# Side-chain substitutions at an antibody interface with a NIPSNAP protein

The target is a bacterial NIPSNAP domain-containing protein: MYVSRLLFHTIPGKTGEVEKELKKLRDMVMTAGGNHARVLHTHFASLGAADAVFEQEAPDLQTLEQQIHQLTNSQEFQSWSYRMSSLLTQSPKREVYIINE

The starting antibody Fv has heavy (HC) and light (LC) chains, each numbered sequentially: VH: EVQLQESGPSLVKPSQTLSLTCSVTGDSFKMGFDSWIRKFPGNKLEYMGYISFFGDTYYHPSLKSRISITRDTSKNQYYLQLNSVTTEDTATYYCARYFLEYWGQGTSVTVSS VL: DIVLTQSPATLSVTPGDSVSLSCRASQSVGNYLHWYQQKSHESPRLLIKYTSQLFSGIPSRFSGSGSGTDFTLSINSVETEDFGMYFCQQTSSYPYTFGGGTKLEIK

Predicted starting complex, target first:
Amino acid sequence: MYVSRLLFHTIPGKTGEVEKELKKLRDMVMTAGGNHARVLHTHFASLGAADAVFEQEAPDLQTLEQQIHQLTNSQEFQSWSYRMSSLLTQSPKREVYIINE
Amino acid sequence: EVQLQESGPSLVKPSQTLSLTCSVTGDSFKMGFDSWIRKFPGNKLEYMGYISFFGDTYYHPSLKSRISITRDTSKNQYYLQLNSVTTEDTATYYCARYFLEYWGQGTSVTVSS
Amino acid sequence: DIVLTQSPATLSVTPGDSVSLSCRASQSVGNYLHWYQQKSHESPRLLIKYTSQLFSGIPSRFSGSGSGTDFTLSINSVETEDFGMYFCQQTSSYPYTFGGGTKLEIK
């Protein structure tokens, strides 16, 4: 089981708007076959941490890649990414974790 | 107006690494879906790969072992690295942004001894 | 890999004619089919995305139609500036692929 996190650094005062847009991303990810998608607000973290995080799970890396492809290819995602670029101070980053249990 | 410009060598020797830069100007957004495409002699187009808005990469399966696409959003630039080139890599190389909505001029690369 | 077959390979027409260019996919690509024009000594430019969506700044004489495996780019009343190469591209599945192109030339 894998967890993908997208890390967002927001323009000051724009974190709430980013989180609204991340809820739209959640709907797109669920349409692309994603599961357990969450929008996280950073409450307490180290210096330089993201202001908001988008999380999704996948059973394997092949499934994650297929979900990313379907999402990235959609016109809805392209429109969403244009809106997001005006709310962020830097490019979002993806991190992928393996659940060790 | 969004403009893309490829830069790099026009001649590369076999077994060497081809390195190209795409510089983007006139774009208020510094991140996008950024692609590399090449056109072979005989007008055949090949989609080489992309780097996404989130920095995810995809590479054509035939190139996956020797291609790298990277980006520097602070410079509004992205890069192609193609290792171990052969004469079959002789082509015109294009960069493109936003799902191939904007294309660079193209740069001709010859792989020859 | 999804193979896109464009026909005809060359189409000779007189300015003012209306034409249709065919692109056929080896399997369904949904609506993820896009059209590009490339004139001599120029880079490609996007004409139509997602089968039928005319890209900004492209003249309305261009249109796209089709679905699944059969797609058409139509040019109503060809102008002298329209001569050149036309390519279709699919983005339904990896690897993304282009058709072999149709050359539109003056008769």

All structures and binding outcomes described here are computational predictions, and none has been measured.

## CDR-H2, CDR-H3 and CDR-L3

The first variant is HC F54I + LC S93E. HC Phe54 lies against a hydrophobic patch formed by target Leu6, Phe8, Phe77, Trp80 and Pro92, while LC Ser93 only grazes target His69. The variant's predicted affinity for the target decreases, and the starting design remains the template. No reliable bound structure emerges. Isoleucine may cover the patch less well than an aromatic ring, but its effect cannot be separated from that of the glutamate.

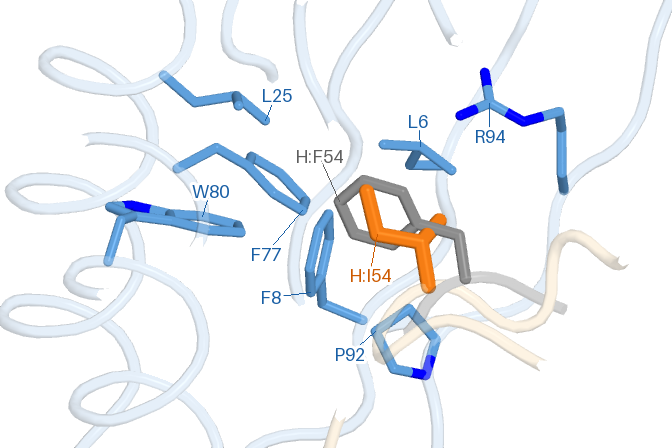
HC F54I is shown with target Leu6, Phe8, Leu25, Phe77, Trp80, Pro92 and Arg94, with the old side chain in gray, the new one in orange and the target residues in blue. Here and below, any dashes link polar atoms that lie close in one sampled model; a bond that most other predictions lack is treated as absent in the text.

HC F99L replaces a CDR-H3 ring that makes marginal contact with target Asn73. With this mutation applied, binding is predicted to be roughly maintained, and the template is kept. HC Leu99 has no persistent target contact, and LC Tyr94 loses its hydrogen bond to target His69. Neither the ring nor that bond appears to contribute much in this template.

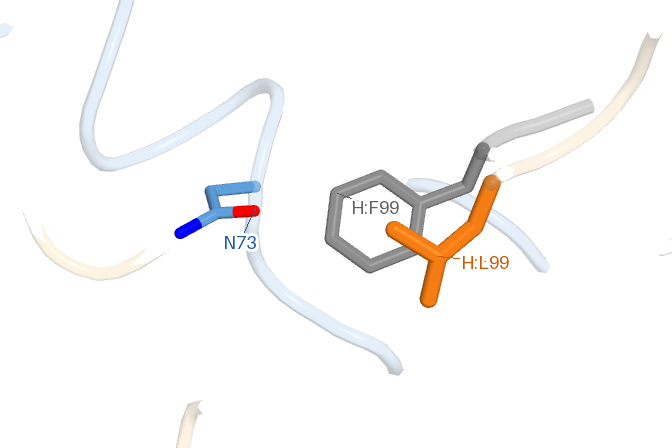
HC F99L is shown beside target Asn73.

HC S52A + LC T91S trims two small polar residues. HC Ser52 has no stable partner on the target, whereas LC Thr91 hydrogen-bonds to target Asn73 through both backbone and side chain. The prediction places this variant far below the template. Its binding mode is uncertain. Serine retains a hydroxyl, so the threonine methyl may help to orient that group, although removing the HC Ser52 hydroxyl could equally disturb CDR-H2.

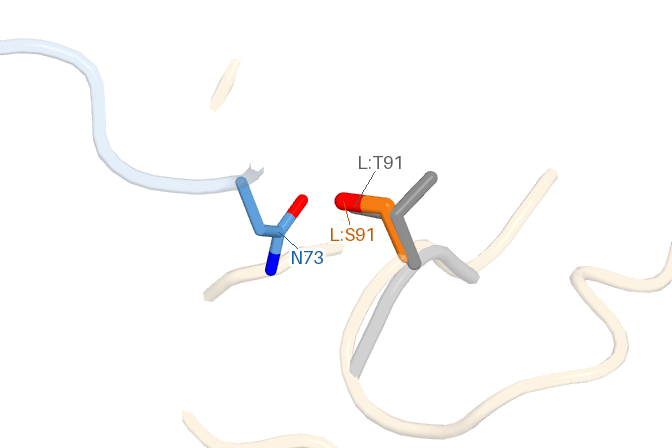
LC T91S is overlaid on the template's pose beside target Asn73.

HC F54W + HC F99T enlarges the ring on the hydrophobic patch and removes the one that brushes target Asn73. Swapping in this pair is expected to leave the antibody a much weaker binder. The complex cannot be modelled with confidence. Since HC position 99 tolerates leucine, crowding by the indole is a plausible cause, but the polar, β-branched threonine may carry its own cost.

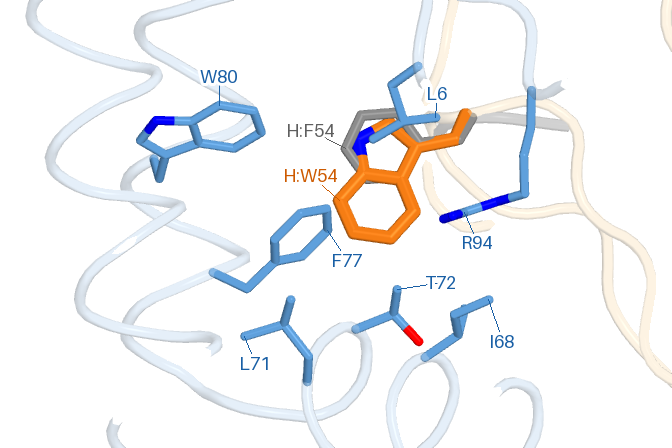
HC F54W is shown among target Leu6, Ile68, Leu71, Thr72, Phe77, Trp80 and Arg94.

## The polar contacts and the interface rim

LC Y32N alters a CDR-L1 tyrosine that rests against target Asn73. The computed verdict is much worse binding. The variant has no dependable placement on the target. Asparagine is probably too short to replace the broad surface of the ring, suggesting that even a polar target residue can favor an aromatic neighbor.

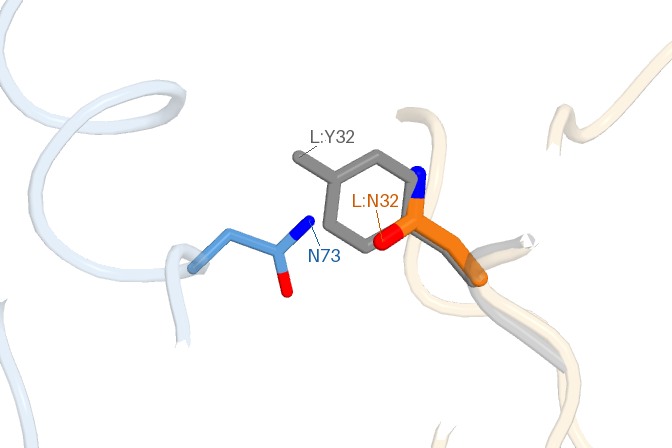
LC Y32N is overlaid on the template's pose next to target Asn73.

HC M31N + HC D56R changes two loops. HC Met31 touches target Ser91, and HC Asp56 contacts target Ile68 while forming a salt bridge with target Arg94. If the antibody is mutated in this way, it is predicted to bind far less strongly. Its new contacts cannot be assigned. Replacing an attractive charge pair with neighboring arginines is a likely liability, though loss of the methionine may contribute.

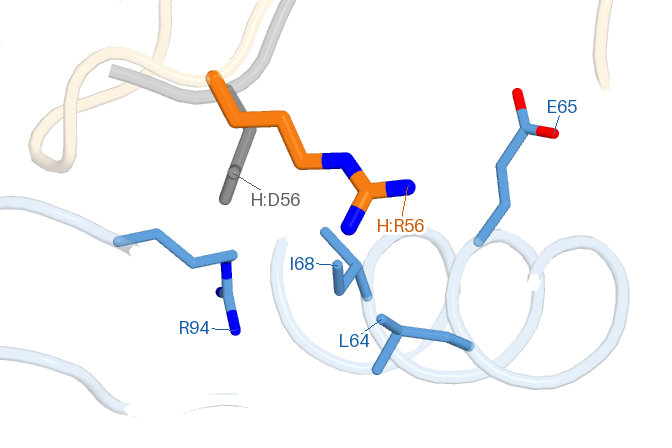
HC D56R is overlaid on the template's pose with target Leu64, Glu65, Ile68 and Arg94.

HC E101D shortens a CDR-H3 side chain that has no lasting contact with the target. The variant's predicted affinity is essentially maintained, and the mutation is not carried forward. HC Asp101 likewise finds no regular partner, so a change that preserves the charge presumably has little to disturb.

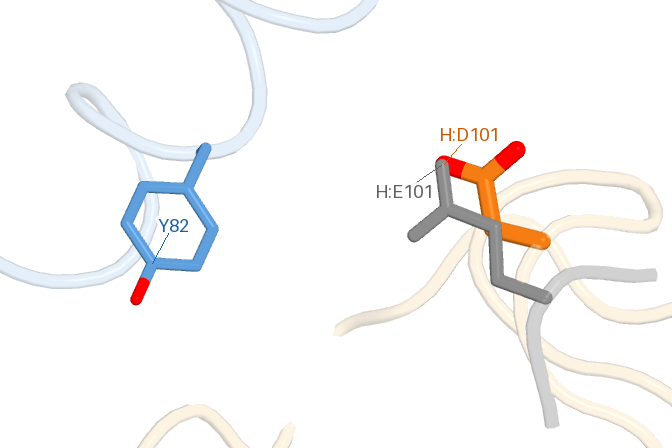
HC E101D is shown with target Tyr82.

LC Y50S + LC Y96H replaces two tyrosines. LC Tyr50 hydrogen-bonds to the backbone of target Asn73 and lies against target Gln75, while LC Tyr96 both touches and hydrogen-bonds to target His69. With the pair applied, predicted binding is reduced. The bound arrangement is unresolved. Both replacements are shorter and may fail to reach these partners, but neither is tested alone.

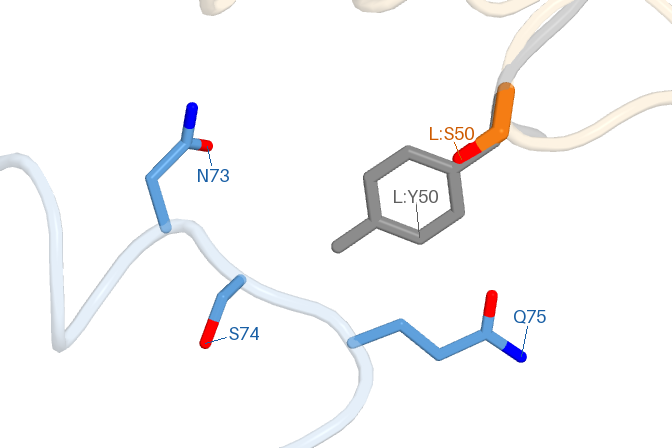
LC Y50S is overlaid on the template's pose with target Asn73, Ser74 and Gln75.

## The hydrophobic patch and its surroundings

HC F54S puts a small polar residue in place of the ring that meets target Leu6, Phe8, Phe77, Trp80 and Pro92. The calculation ranks it far below the template. No trustworthy complex is obtained, but this single mutation isolates the importance of HC Phe54. Serine presumably leaves much of the nonpolar patch uncovered.

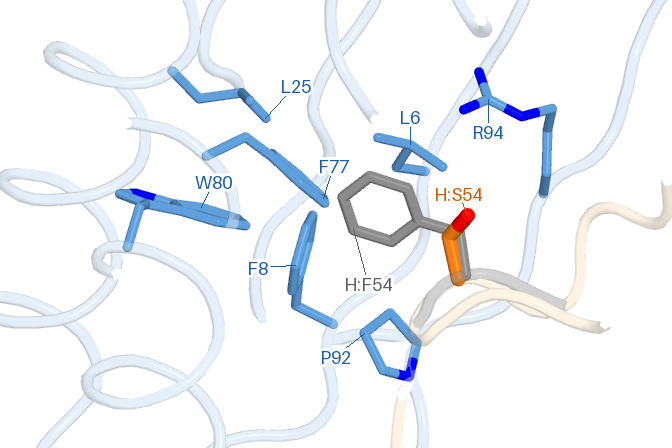
HC F54S is overlaid on the template's pose with target Leu6, Phe8, Leu25, Phe77, Trp80, Pro92 and Arg94.

HC F53P changes the adjacent phenylalanine, which contacts target Phe77, Trp80, Ser81, Met84 and Pro92. Swapping in proline is predicted to make the antibody a stronger binder, and this variant becomes the template. HC Pro53 only skims target Ser91 and Pro92, and the gains appear in CDR-H1. HC Phe29 reaches target Ser81, while HC Lys30 hydrogen-bonds through its backbone to target Ser85 and through its side chain to the backbone of target Leu88. HC Met31 loses contact with target Ser91, as does HC Phe54 with target Trp80. Proline may restrain CDR-H2 and make room for CDR-H1, which would explain how removing a well-connected side chain can help.

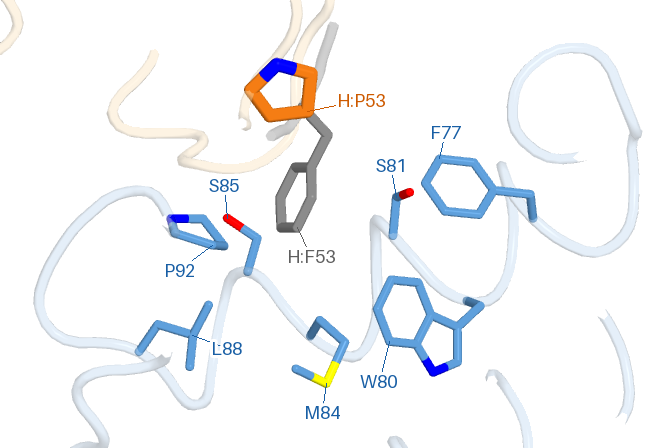
HC F53P is shown with target Phe77, Trp80, Ser81, Met84, Ser85, Leu88 and Pro92.

HC F54Y adds a hydroxyl to HC Phe54, which now contacts target Leu6, Phe77, Pro92 and Arg94 and shares a backbone-to-backbone hydrogen bond with that arginine. The predicted outcome is much worse binding. The variant cannot be positioned reliably. A hydroxyl is costly to bury without a partner, and this largely nonpolar site may offer neither the partner nor the space.

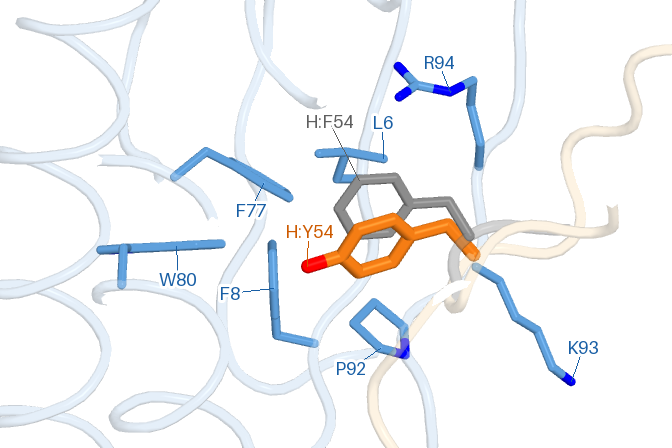
HC F54Y is overlaid on the template's pose with target Leu6, Phe8, Phe77, Trp80, Pro92, Lys93 and Arg94.

HC F54Y + HC E101D combines the same change at the patch with a shortening of HC Glu101, which in this template hydrogen-bonds to target Gln78. If both mutations are made, the antibody is expected to bind far less strongly. Again the contacts are indeterminate. The tyrosine alone is enough to account for the decline, and the aspartate does not rescue it.

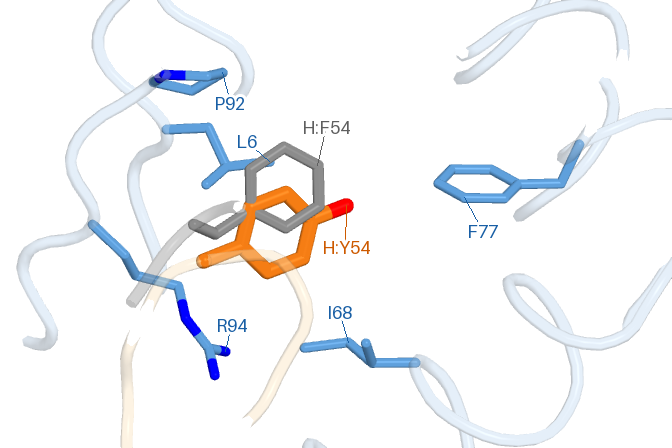
HC F54Y in the double variant is shown with target Leu6, Ile68, Phe77, Pro92 and Arg94.

HC F33Y adds a hydroxyl to the CDR-H1 ring that sits against target Thr72. The variant's computed affinity decreases sharply. HC Tyr33 keeps that contact, hydrogen-bonds to the backbone of target Thr72 and reaches target Phe77. HC Phe54 regains target Trp80 but loses its backbone bond to target Arg94, and HC Phe29 parts from target Ser81. These mixed changes do not explain so large a decline, and they show that an added hydrogen bond need not improve a design.

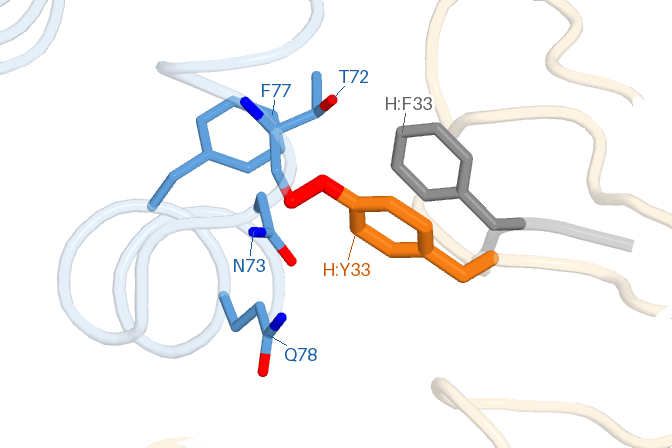
HC F33Y is shown with target Thr72, Asn73, Phe77 and Gln78.

HC S52N introduces an amide where serine has no consistent target contact. With it applied, predicted binding is enhanced, and the mutation joins HC F53P in the template. HC Asn52 touches target Ile68 and Thr72 only lightly. Around it, HC Tyr50 gains a hydrogen bond to target His69, HC Phe54 recovers target Trp80 and HC Tyr58 meets target Glu65, while LC Tyr96 loses its bond to target His69. The benefit is probably indirect, arising from a better seating of CDR-H2.

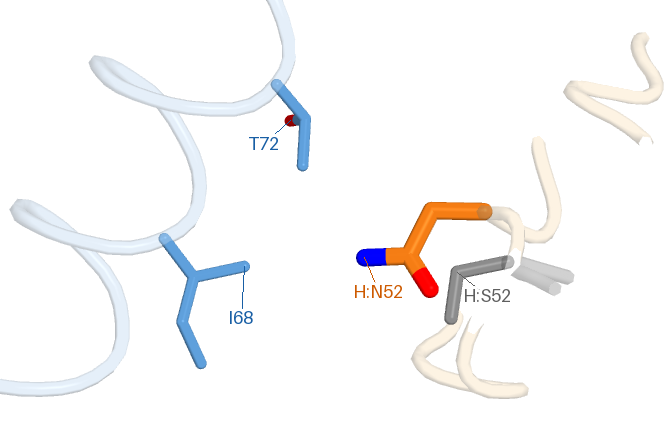
HC S52N is shown beside target Ile68 and Thr72.

## The target's Leu88–Pro92 loop and the helical face

HC F29L + HC K30Y alters adjacent CDR-H1 residues. HC Phe29 now makes only glancing contact with target Ser85. HC Lys30 runs along target Leu88, Thr89 and Gln90, hydrogen-bonds to the backbone of that leucine, and uses its own backbone to bond with target Ser85 and Ser91. The prediction places the pair below the template.

HC Leu29 just reaches target Ser91. HC Tyr30 covers target Leu88 through Ser91 and keeps the bond to Ser91, but exchanges those to target Ser85 and Leu88 for one to the backbone of target Thr89. HC Met31 gains contact with target Leu88, while target His69 loses its hydrogen bond with HC Tyr50 and its packing with LC Tyr94. The pair may shift the antibody at the expense of more distant contacts, though either mutation could be responsible.

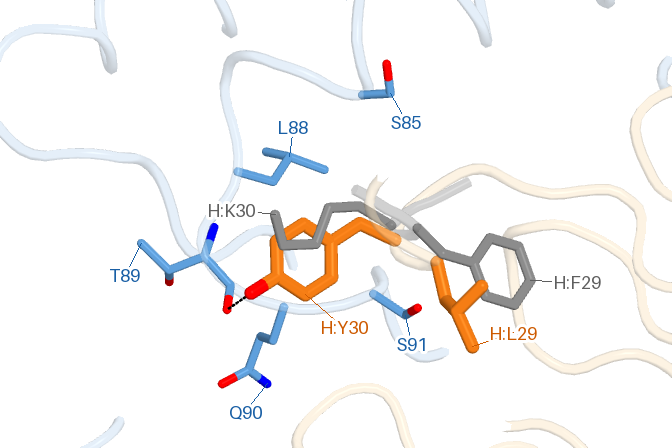
HC F29L + HC K30Y is shown with target Ser85, Leu88, Thr89, Gln90 and Ser91.

HC F54V substitutes a small branched residue for the ring, which in this template contacts target Leu6, Phe8, Phe77, Trp80 and Pro92. Swapping in valine is expected to leave a far weaker binder. No credible bound geometry results. Taken with the serine and tyrosine variants, this suggests that the site needs both the shape and the nonpolar character of a phenyl ring.

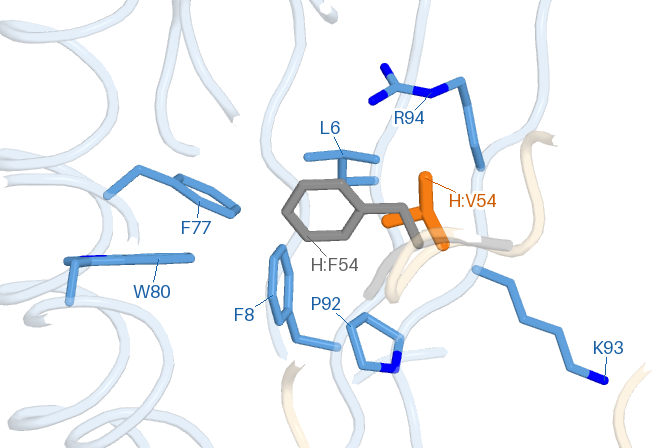
HC F54V is overlaid on the template's pose with target Leu6, Phe8, Phe77, Trp80, Pro92, Lys93 and Arg94.

HC K30I + LC Y94R replaces the lysine lying along target Leu88 to Gln90 and a CDR-L3 tyrosine resting on target His69. The computed verdict is better binding, and both mutations are retained. HC Ile30 preserves the backbone bonds to target Ser85 and Ser91 and contacts target Leu88, Gln90 and Ser91, without the lysine's side-chain bond. LC Arg94 stays against target His69 and adds a salt bridge to target Glu65. LC Tyr96 recovers its bond to target His69 as HC Tyr50 loses its own, and HC Tyr58 leaves target Glu65. Both the new charge pair and the nonpolar fit against the loop could help, and their contributions are not separated.

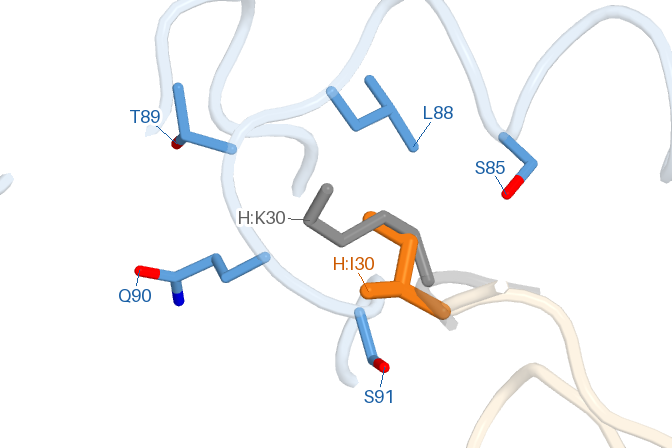
HC K30I is shown with target Ser85, Leu88, Thr89, Gln90 and Ser91.

## The interface as a whole

The best design carries HC K30I + HC S52N + HC F53P + LC Y94R. Its interface is modelled with confidence, and it is predicted to bind far better than the starting antibody.

Its sequence is: VH: EVQLQESGPSLVKPSQTLSLTCSVTGDSFIMGFDSWIRKFPGNKLEYMGYINPFGDTYYHPSLKSRISITRDTSKNQYYLQLNSVTTEDTATYYCARYFLEYWGQGTSVTVSS VL: DIVLTQSPATLSVTPGDSVSLSCRASQSVGNYLHWYQQKSHESPRLLIKYTSQLFSGIPSRFSGSGSGTDFTLSINSVETEDFGMYFCQQTSSRPYTFGGGTKLEIK

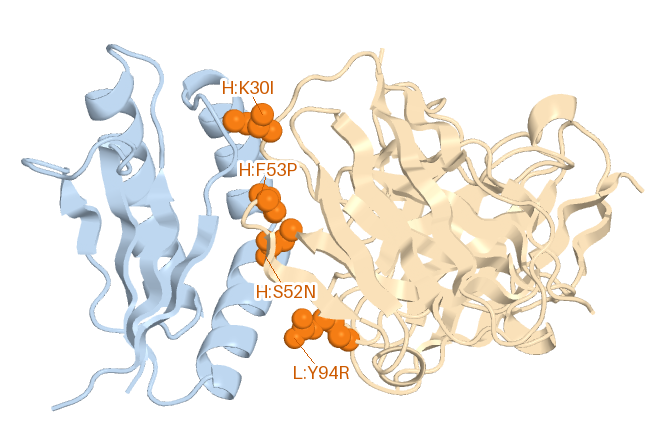
The final complex is shown with the target in pale blue, the antibody in pale orange and the side chains that differ from the start as orange spheres.

The predictions favor phenylalanine at HC position 54, against target Leu6, Phe77, Trp80 and Pro92. Beside it they prefer asparagine at HC 52 and proline at HC 53, apparently for the way these position their neighbors. In the final model, HC Met31 covers much of the surface once held by HC Phe53, and HC Ile30 combines backbone hydrogen bonds with nonpolar contact along the target loop.

On the polar surface, the favored design pairs opposite charges, HC Asp56 with target Arg94 and LC Arg94 with target Glu65. It also keeps LC Tyr50, Thr91 and Tyr96 around target His69, Asn73 and Gln75. The evidence for these positions comes from paired mutations, whereas a single mutation supports the aromatic LC Tyr32 against target Asn73.

The predictions argue most directly against serine, valine or tyrosine at HC 54, tyrosine in place of HC Phe33, and asparagine at LC 32. Isoleucine or tryptophan at HC 54 and charge reversal at HC 56 are also suspect, although tested only in combination. HC Phe99 and Glu101 accept conservative changes in the starting design, but both contact the target in the final model, so that tolerance may not persist.